Q: Which two chains are involved, and how do they sit together? The target is a Rieske domain-containing protein from Agrilactobacillus, possibly one domain of it, and the binder is a nanobody of 112 residues, numbered straight along its chain.
Target sequence: MADIPLKMGLEVQNGAQSMAIFKLSDTEVYAIGNICPHRQGPLADGMVTGKAVICPLHSWQISLLNGEPLLENAGKAGVPTYETIIEAGKLYVMVD
Starting nanobody: EVQLVESGGGLVQAGGSLRLSCVASGITLSGNNLAWYRQPPGNERDWVATIYLSLEVYADSVKGRFTVSRDNAKNTLYLQMNSLEPEDTATYYCWDKNNRIWGQGTLVTVSS

A: Rieske domains typically hold an iron-sulfur cluster that takes part in electron transfer. Every structure and every verdict on binding here is calculated, not measured at the bench.

In the starting model, the nanobody leans on the target with its second CDR loop and nearby framework. The backbones of binder residues Glu56, Tyr58 and Asp60 hydrogen-bond with the backbone of the target strand at Leu91 and Val93. Beside them, binder Leu55 rests against target Ile4 and Leu91, Tyr52 against Leu10, and Trp47 against Val12, Asn14, Met19 and Val95. Charge appears at the rim: binder Lys63 pairs with target Glu87, and binder Lys97, in the third CDR, with target Glu11. This design is the first template.

Q: Take Tyr52Phe+Leu55Ile, both in the second CDR. What do the old residues do, and how does the mutant fare?

A: Tyr52 lies on target Leu10, and Leu55 on Ile4 and Leu91. With both swaps, predicted binding is about unchanged, so the template stays. Phe52 keeps Leu10, while Ile55 adds Val12 and Ile21 to the old contacts. The pose also shifts, and binder Tyr37 loses its hold on Gln13. Phenylalanine is tyrosine without the hydroxyl, so that group may matter little here, but the paired swap cannot settle it.

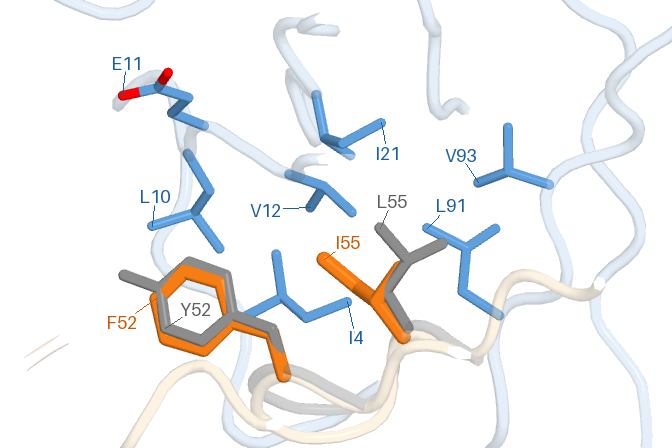
Close-up of Tyr52Phe+Leu55Ile near target Ile4, Leu10, Val12, Ile21 and Leu91, with the old side chains gray, the new ones orange and the target's residues blue. Here and below, any dashes link polar atoms that lie close in one sampled model; the text follows the consensus of the predictions, so the two can differ.

Q: What about Leu55Lys alone, on that same template?

A: Leu55 is the residue touching target Ile4 and Leu91, both greasy. The mutant is predicted to bind far worse, and the template is kept. The model finds no placement of Lys55 it can trust, so its contacts can't be read. The likely reason is charge: lysine carries a positive one into a patch that offers oily side chains.

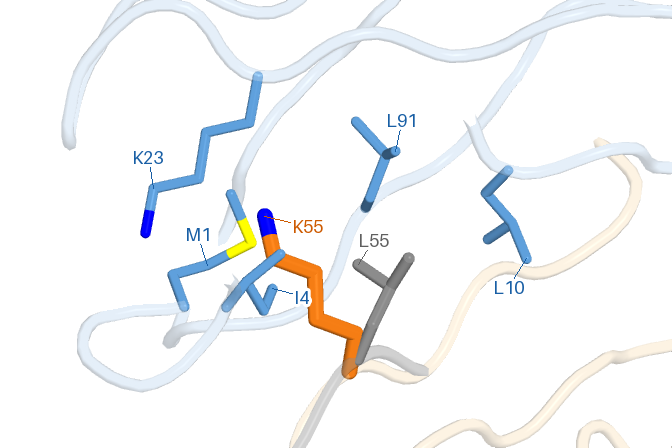
Close-up of Leu55Lys, laid onto the earlier design's pose, with target Met1, Ile4, Leu10, Lys23 and Leu91.

Q: Next is Ala59Arg, at the end of the second CDR. What is there to begin with?

A: Very little: Ala59 only grazes target Val93 and Val95. The mutant comes out ahead in the prediction, and Arg59 joins the template. The new side chain forms a salt bridge with target Asp96, hydrogen-bonds to Asn14 and lies along Val95. Elsewhere, binder Glu56 gains a salt bridge with target Lys90, while Trp47 loses Met19. The gain plausibly comes from a long, positive side chain meeting a negative target residue where alanine offers almost nothing.

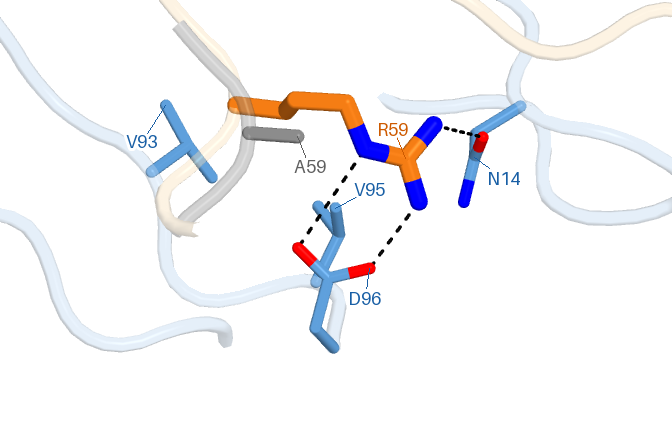
Close-up of Ala59Arg with target Asn14, Val93, Val95 and Asp96.

Q: With Arg59 in place, Leu55Ile is made by itself. What happens?

A: Leu55 still covers target Ile4 and Leu91. The mutant scores below the template, which therefore keeps its leucine. Yet Ile55 touches more of the target than leucine does, reaching Val12 and Ile21 as well. The pose moves too: binder Tyr37 trades its contacts with Gln13's backbone for a hydrogen bond to that residue's side chain, and Glu44 leaves Gly15. The contacts don't clearly explain the drop; a longer list of neighbours is no guarantee of a better prediction.

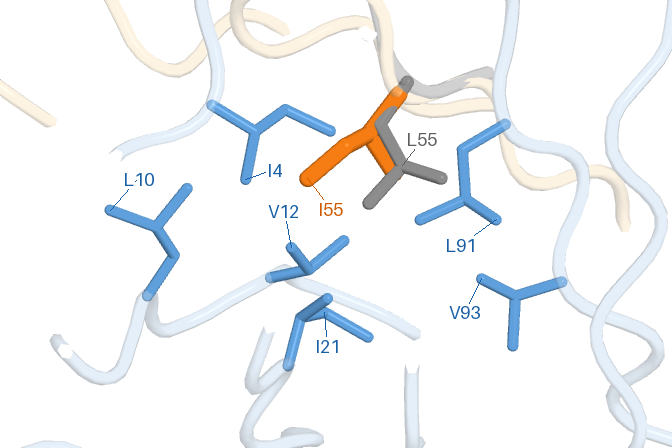
Close-up of Leu55Ile, with the old binder laid onto the new pose, near target Ile4, Val12, Ile21 and Leu91.

Q: Lys97His moves to the third CDR. What is at stake there?

A: A salt bridge between binder Lys97 and target Glu11. Predicted binding is essentially unchanged, and the template keeps Lys97. His97 still rests against Glu11, but the salt bridge is gone. Histidine is mostly uncharged at neutral pH, so this charge pair seems to contribute little to the prediction.

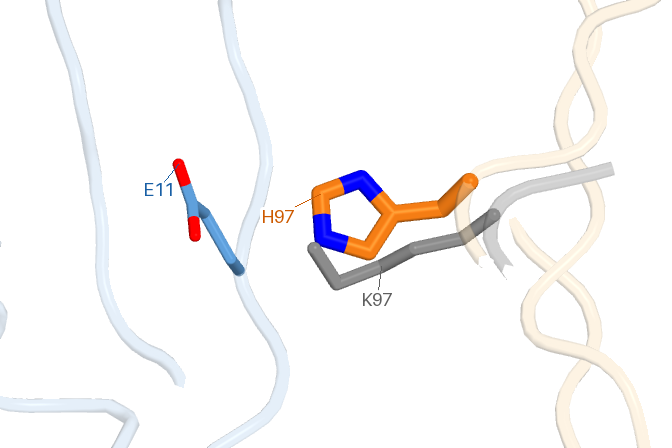
Close-up of Lys97His with target Glu11.

Q: Now Asn33Gln+Leu55Ile, which joins a first-CDR swap to one already seen alone on this template. How do they do together?

A: Asn33 barely reaches target Leu10, and Leu55 covers Ile4 and Leu91. The double mutant is a better predicted binder than the template, so Gln33 and Ile55 are both carried forward. Gln33's side chain hydrogen-bonds to the backbone of target Glu11 and Gln13 and lies against Val12. Ile55 touches Ile4, Ile21 and Leu91. The pose shifts, and binder Trp47 picks up Gly15 and Val95.

Because Leu55Ile alone lowers the prediction on this very template, Gln33 looks like the helpful partner, perhaps because its longer amide side chain can reach polar backbone groups. Gln33 without Ile55 is untested, so the two may depend on each other.

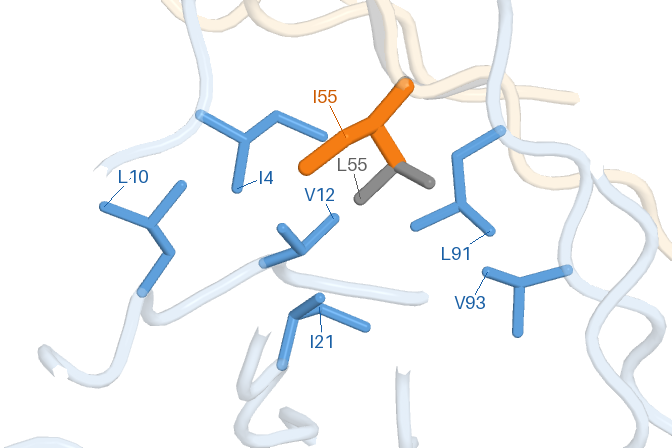
Close-up of Leu55Ile from the Asn33Gln+Leu55Ile mutant, with the old binder laid onto the new pose, near target Ile4, Ile21 and Leu91.

Q: Consider Ile55Leu+Val57Ile, which restores the original leucine and enlarges its neighbour but one.

A: Ile55 touches target Ile4, Ile21 and Leu91; Val57 touches Val93. This mutant is a far poorer predicted binder, and the template stands. Leu55 now meets Val12 and Leu91, while Ile57 spreads over Val12, Met19, Val93 and Val95. In exchange, Thr50 loses Val12, Tyr52 loses Leu10, and Tyr58 loses a backbone hydrogen bond with Val93. One reading is that the altered bulk disturbs neighbours that were well seated, but the pair does not show which swap is to blame.

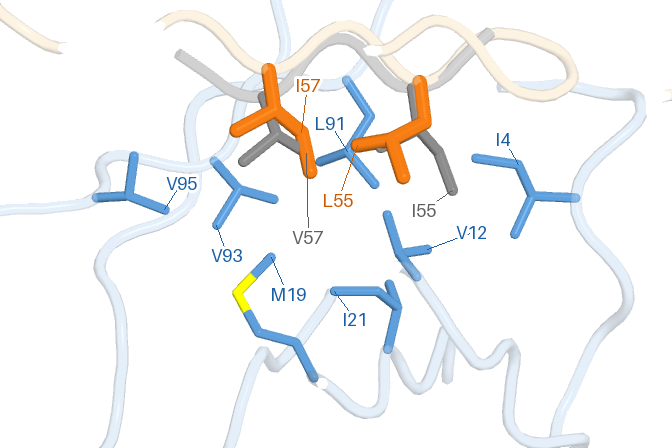
Close-up of Ile55Leu+Val57Ile with target Ile4, Val12, Met19, Ile21, Leu91, Val93 and Val95.

Q: And Leu53Lys, still in the second CDR?

A: Leu53 leans on target Asp3. The swap leaves the prediction about level with the template, which is retained. Lys53 still lies against Asp3 and also touches Leu10. The model shows no salt bridge with Asp3, despite the opposite charges. Lysine's long carbon chain may simply replace the cover leucine gave.

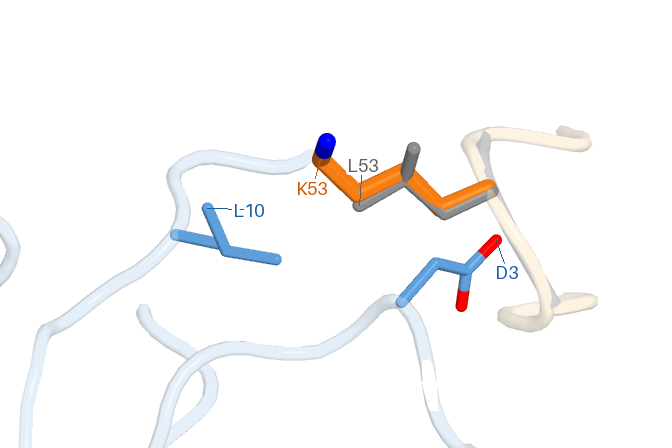
Close-up of Leu53Lys with target Asp3 and Leu10.

Q: Thr50Val removes a hydroxyl at the start of the second CDR. What does that hydroxyl do?

A: Thr50's side chain hydrogen-bonds to the backbone of target Gln13, and the residue also rests on Val12. Even so, the mutant scores above the template in the prediction, and Val50 is carried forward. Val50 keeps Val12 and gives up the hydrogen bond. The inference is that a fully nonpolar side chain suits the oily neighbour Val12 better, and that this outweighs the lost bond.

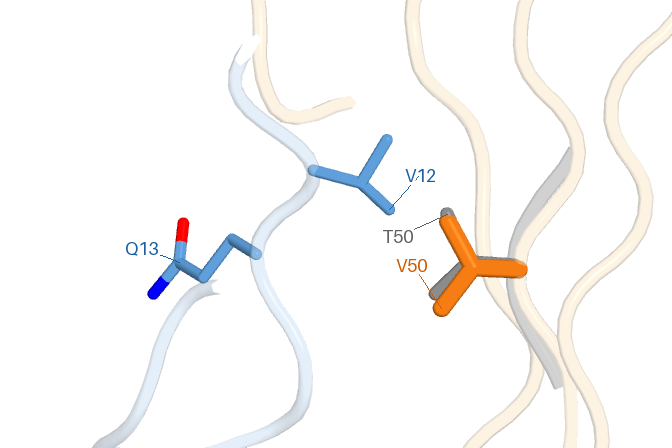
Close-up of Thr50Val with target Val12 and Gln13.

Q: Then the same position is tried with Val50Asp.

A: Val50 sits on target Val12. The mutant is predicted to bind far worse, and valine stays in the template. Asp50 still touches Val12 and adds Asn14, while binder Asp60 loses its contact with Asp96. Contact is therefore not what is missing; the probable cost is a negative charge held against a nonpolar side chain.

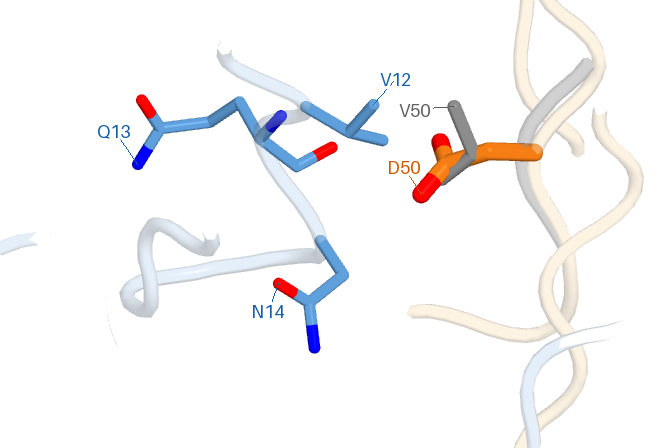
Close-up of Val50Asp with target Val12, Gln13 and Asn14.

Q: What does Tyr52Leu+Val57Ile do?

A: Tyr52 covers target Leu10, and Val57 covers Met19 and Val93. Together the swaps put the mutant far behind the template in the prediction, and neither is adopted. Leu52 barely brushes Glu11 and Val12, so Leu10 is left uncovered. Ile57 touches Val12, Val93 and Val95. Binder Arg59 gains a salt bridge with Asp96, but Tyr58 and Asp60 each lose a backbone hydrogen bond with Val95. Losing the broad aromatic ring at 52 may be part of the problem; this mutant can't separate it from the change at 57.

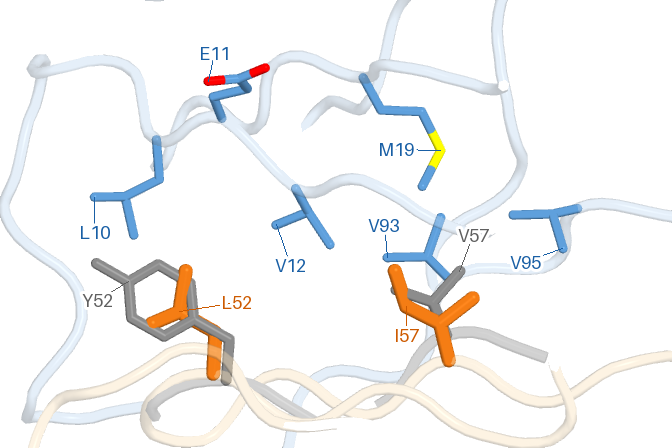
Close-up of Tyr52Leu+Val57Ile with target Leu10, Glu11, Val12, Met19, Val93 and Val95.

Q: So take Val57Ile alone, on the same template.

A: Val57 has the same contacts as before, Met19 and Val93. The single mutant is predicted to bind worse, and Val57 remains. Ile57 keeps both contacts and adds Val12 and Val95. Around it, though, Val50 slips from Val12 to Asn14, and Tyr58 loses Met94 and a backbone hydrogen bond with Val93. The extra carbon is probably too much bulk for this spot. Since the drop is smaller than with Tyr52Leu added, replacing the tyrosine seems to do harm of its own.

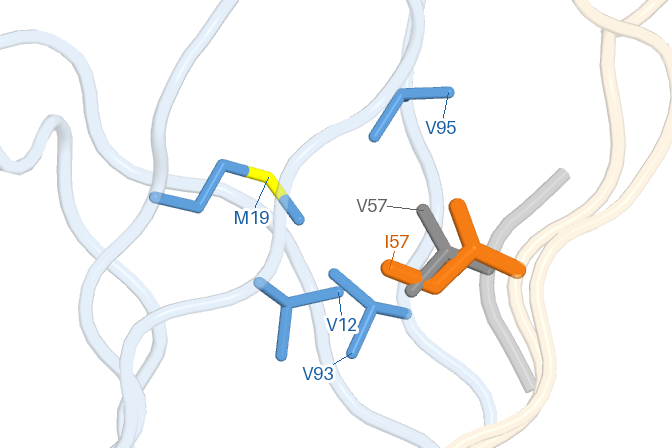
Close-up of Val57Ile with target Val12, Met19, Val93 and Val95.

Q: How does Ile55Met compare?

A: Ile55 touches target Ile4, Ile21 and Leu91. The mutant is a poorer predicted binder, so isoleucine stays. Met55 keeps Leu91 but swaps the two isoleucines for Leu10 and Lys23. The pose shifts, and Gln33 loses its hydrogen bonds to the backbone of Glu11 and Gln13. Methionine is nonpolar too, so greasiness alone is not enough; its longer, more flexible shape may fit less well.

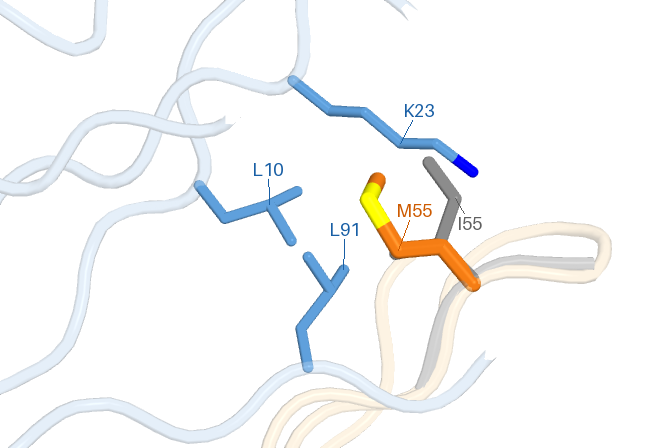
Close-up of Ile55Met, with the old binder laid onto the new pose, near target Leu10, Lys23 and Leu91.

Q: Lys97Arg keeps the positive charge in the third CDR. What changes?

A: In the current template, Lys97 rests on target Gln13. Predicted binding stays about the same, and lysine is kept. Arg97 holds Gln13, adds a hydrogen bond to it and forms a salt bridge with Glu11. These extra polar contacts bring no visible benefit, in keeping with the histidine result.

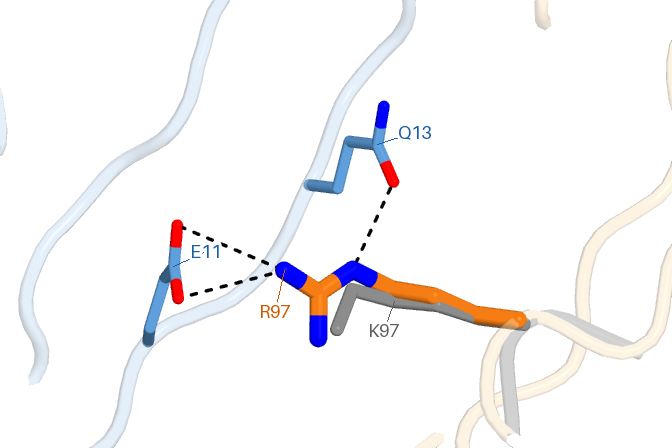
Close-up of Lys97Arg with target Glu11 and Gln13.

Q: What if the ring at 58 is removed, with Tyr58Ala?

A: Tyr58 lies against target Met94, and its backbone hydrogen-bonds with that of Val93 and Val95. The mutant comes out behind in the prediction, and the tyrosine stays. Ala58 only skims Val93 and Val95, those backbone bonds are lost, and Asp60 loses its own with Val95. A likely reason is size: alanine is too small to cover Met94, and the strand pairing loosens along with it.

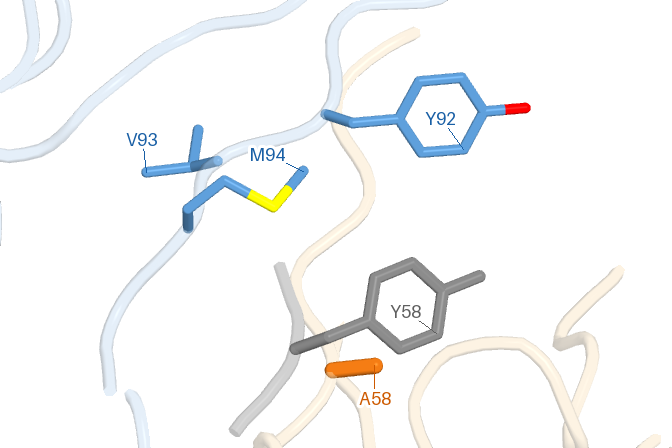
Close-up of Tyr58Ala with target Tyr92, Val93 and Met94.

Q: And Leu53Gly, which strips the side chain at 53?

A: Leu53 still leans on target Asp3. Without it, the mutant is predicted to bind worse, and the template is unchanged. Gly53 has no steady contact with the target. The pose shifts, and Gln33 loses Val12 and its hydrogen bond to the backbone of Gln13. Lysine is tolerated here and glycine is not, which suggests the position needs some side chain to cover the target.

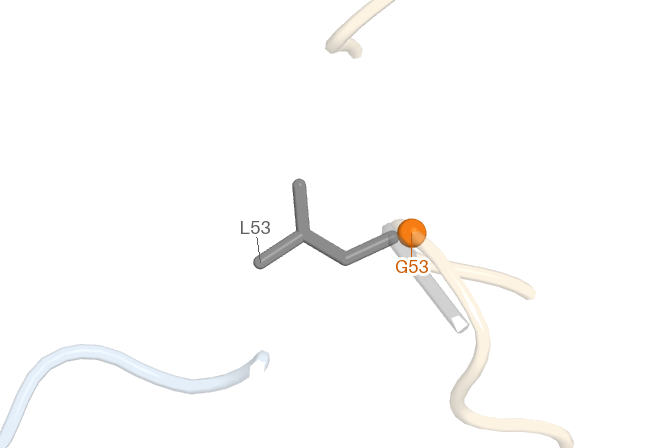
Close-up of Leu53Gly, with the old binder laid onto the new pose and no target residue close enough to be drawn.

Q: Tyr58Phe keeps the ring but drops the hydroxyl. What then?

A: Tyr58 has the contacts already described: Met94, plus backbone bonds with Val93 and Val95. The mutant scores level with the template, give or take, so tyrosine is retained. Phe58 preserves all of those contacts and touches Tyr92 as well. Set beside alanine's result, this suggests the ring matters and the hydroxyl hardly does.

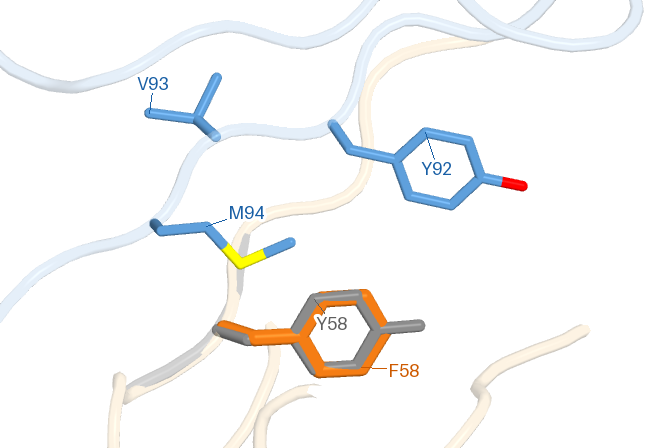
Close-up of Tyr58Phe with target Tyr92, Val93 and Met94.

Q: Which design stands at the end?

A: The template carrying Asn33Gln, Thr50Val, Leu55Ile and Ala59Arg is the overall best. It is predicted to bind far better than the starting design, and the model is confident of its interface. Whether it binds in reality is unknown.
Final nanobody: EVQLVESGGGLVQAGGSLRLSCVASGITLSGNQLAWYRQPPGNERDWVAVIYLSIEVYRDSVKGRFTVSRDNAKNTLYLQMNSLEPEDTATYYCWDKNNRIWGQGTLVTVSS

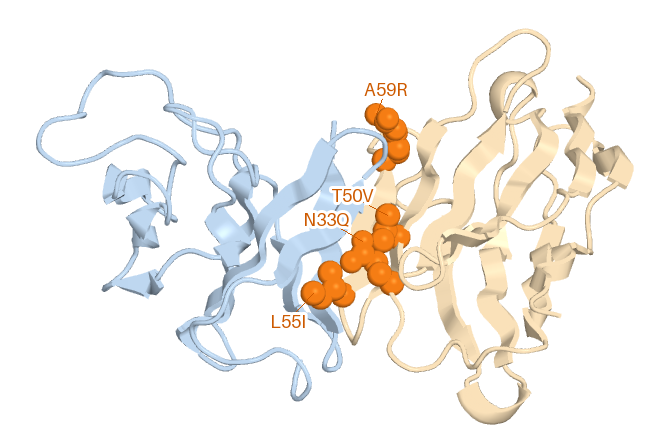
The whole final complex, with the target pale blue, the binder pale orange and the side chains that differ from the start shown as orange spheres.

Q: What, then, does this target want from a binder?

A: The predictions favor a second CDR that pairs its backbone with the target strand from Leu91 to Val95 and sets snug, mostly nonpolar side chains beside it. Position 50 wants a small greasy residue against Val12: valine beats threonine, and aspartate is strongly disfavored. Position 55 wants a nonpolar side chain of the right shape. Isoleucine does well beside Gln33 but not in every setting, methionine is worse, and lysine is worst avoided altogether. Position 57 favors valine over the bulkier isoleucine.

Position 58 needs an aromatic ring, with or without its hydroxyl. Position 52 probably wants one too, over Leu10, though its swaps were only tried in pairs. Position 53 accepts leucine or lysine but not bare glycine. At 33, glutamine appears to help by hydrogen-bonding to the target's backbone, a lesson drawn from a paired swap. At 59, arginine improves the prediction, apparently through Asp96, although the final model no longer shows a firm contact for it. Position 97 is forgiving: lysine, histidine and arginine come out alike.

Above all, avoid placing charge against the greasy patch, and don't judge a swap by its own new contacts alone. Several mutants gain neighbours at the changed residue, yet fall behind in the prediction as contacts around them give way.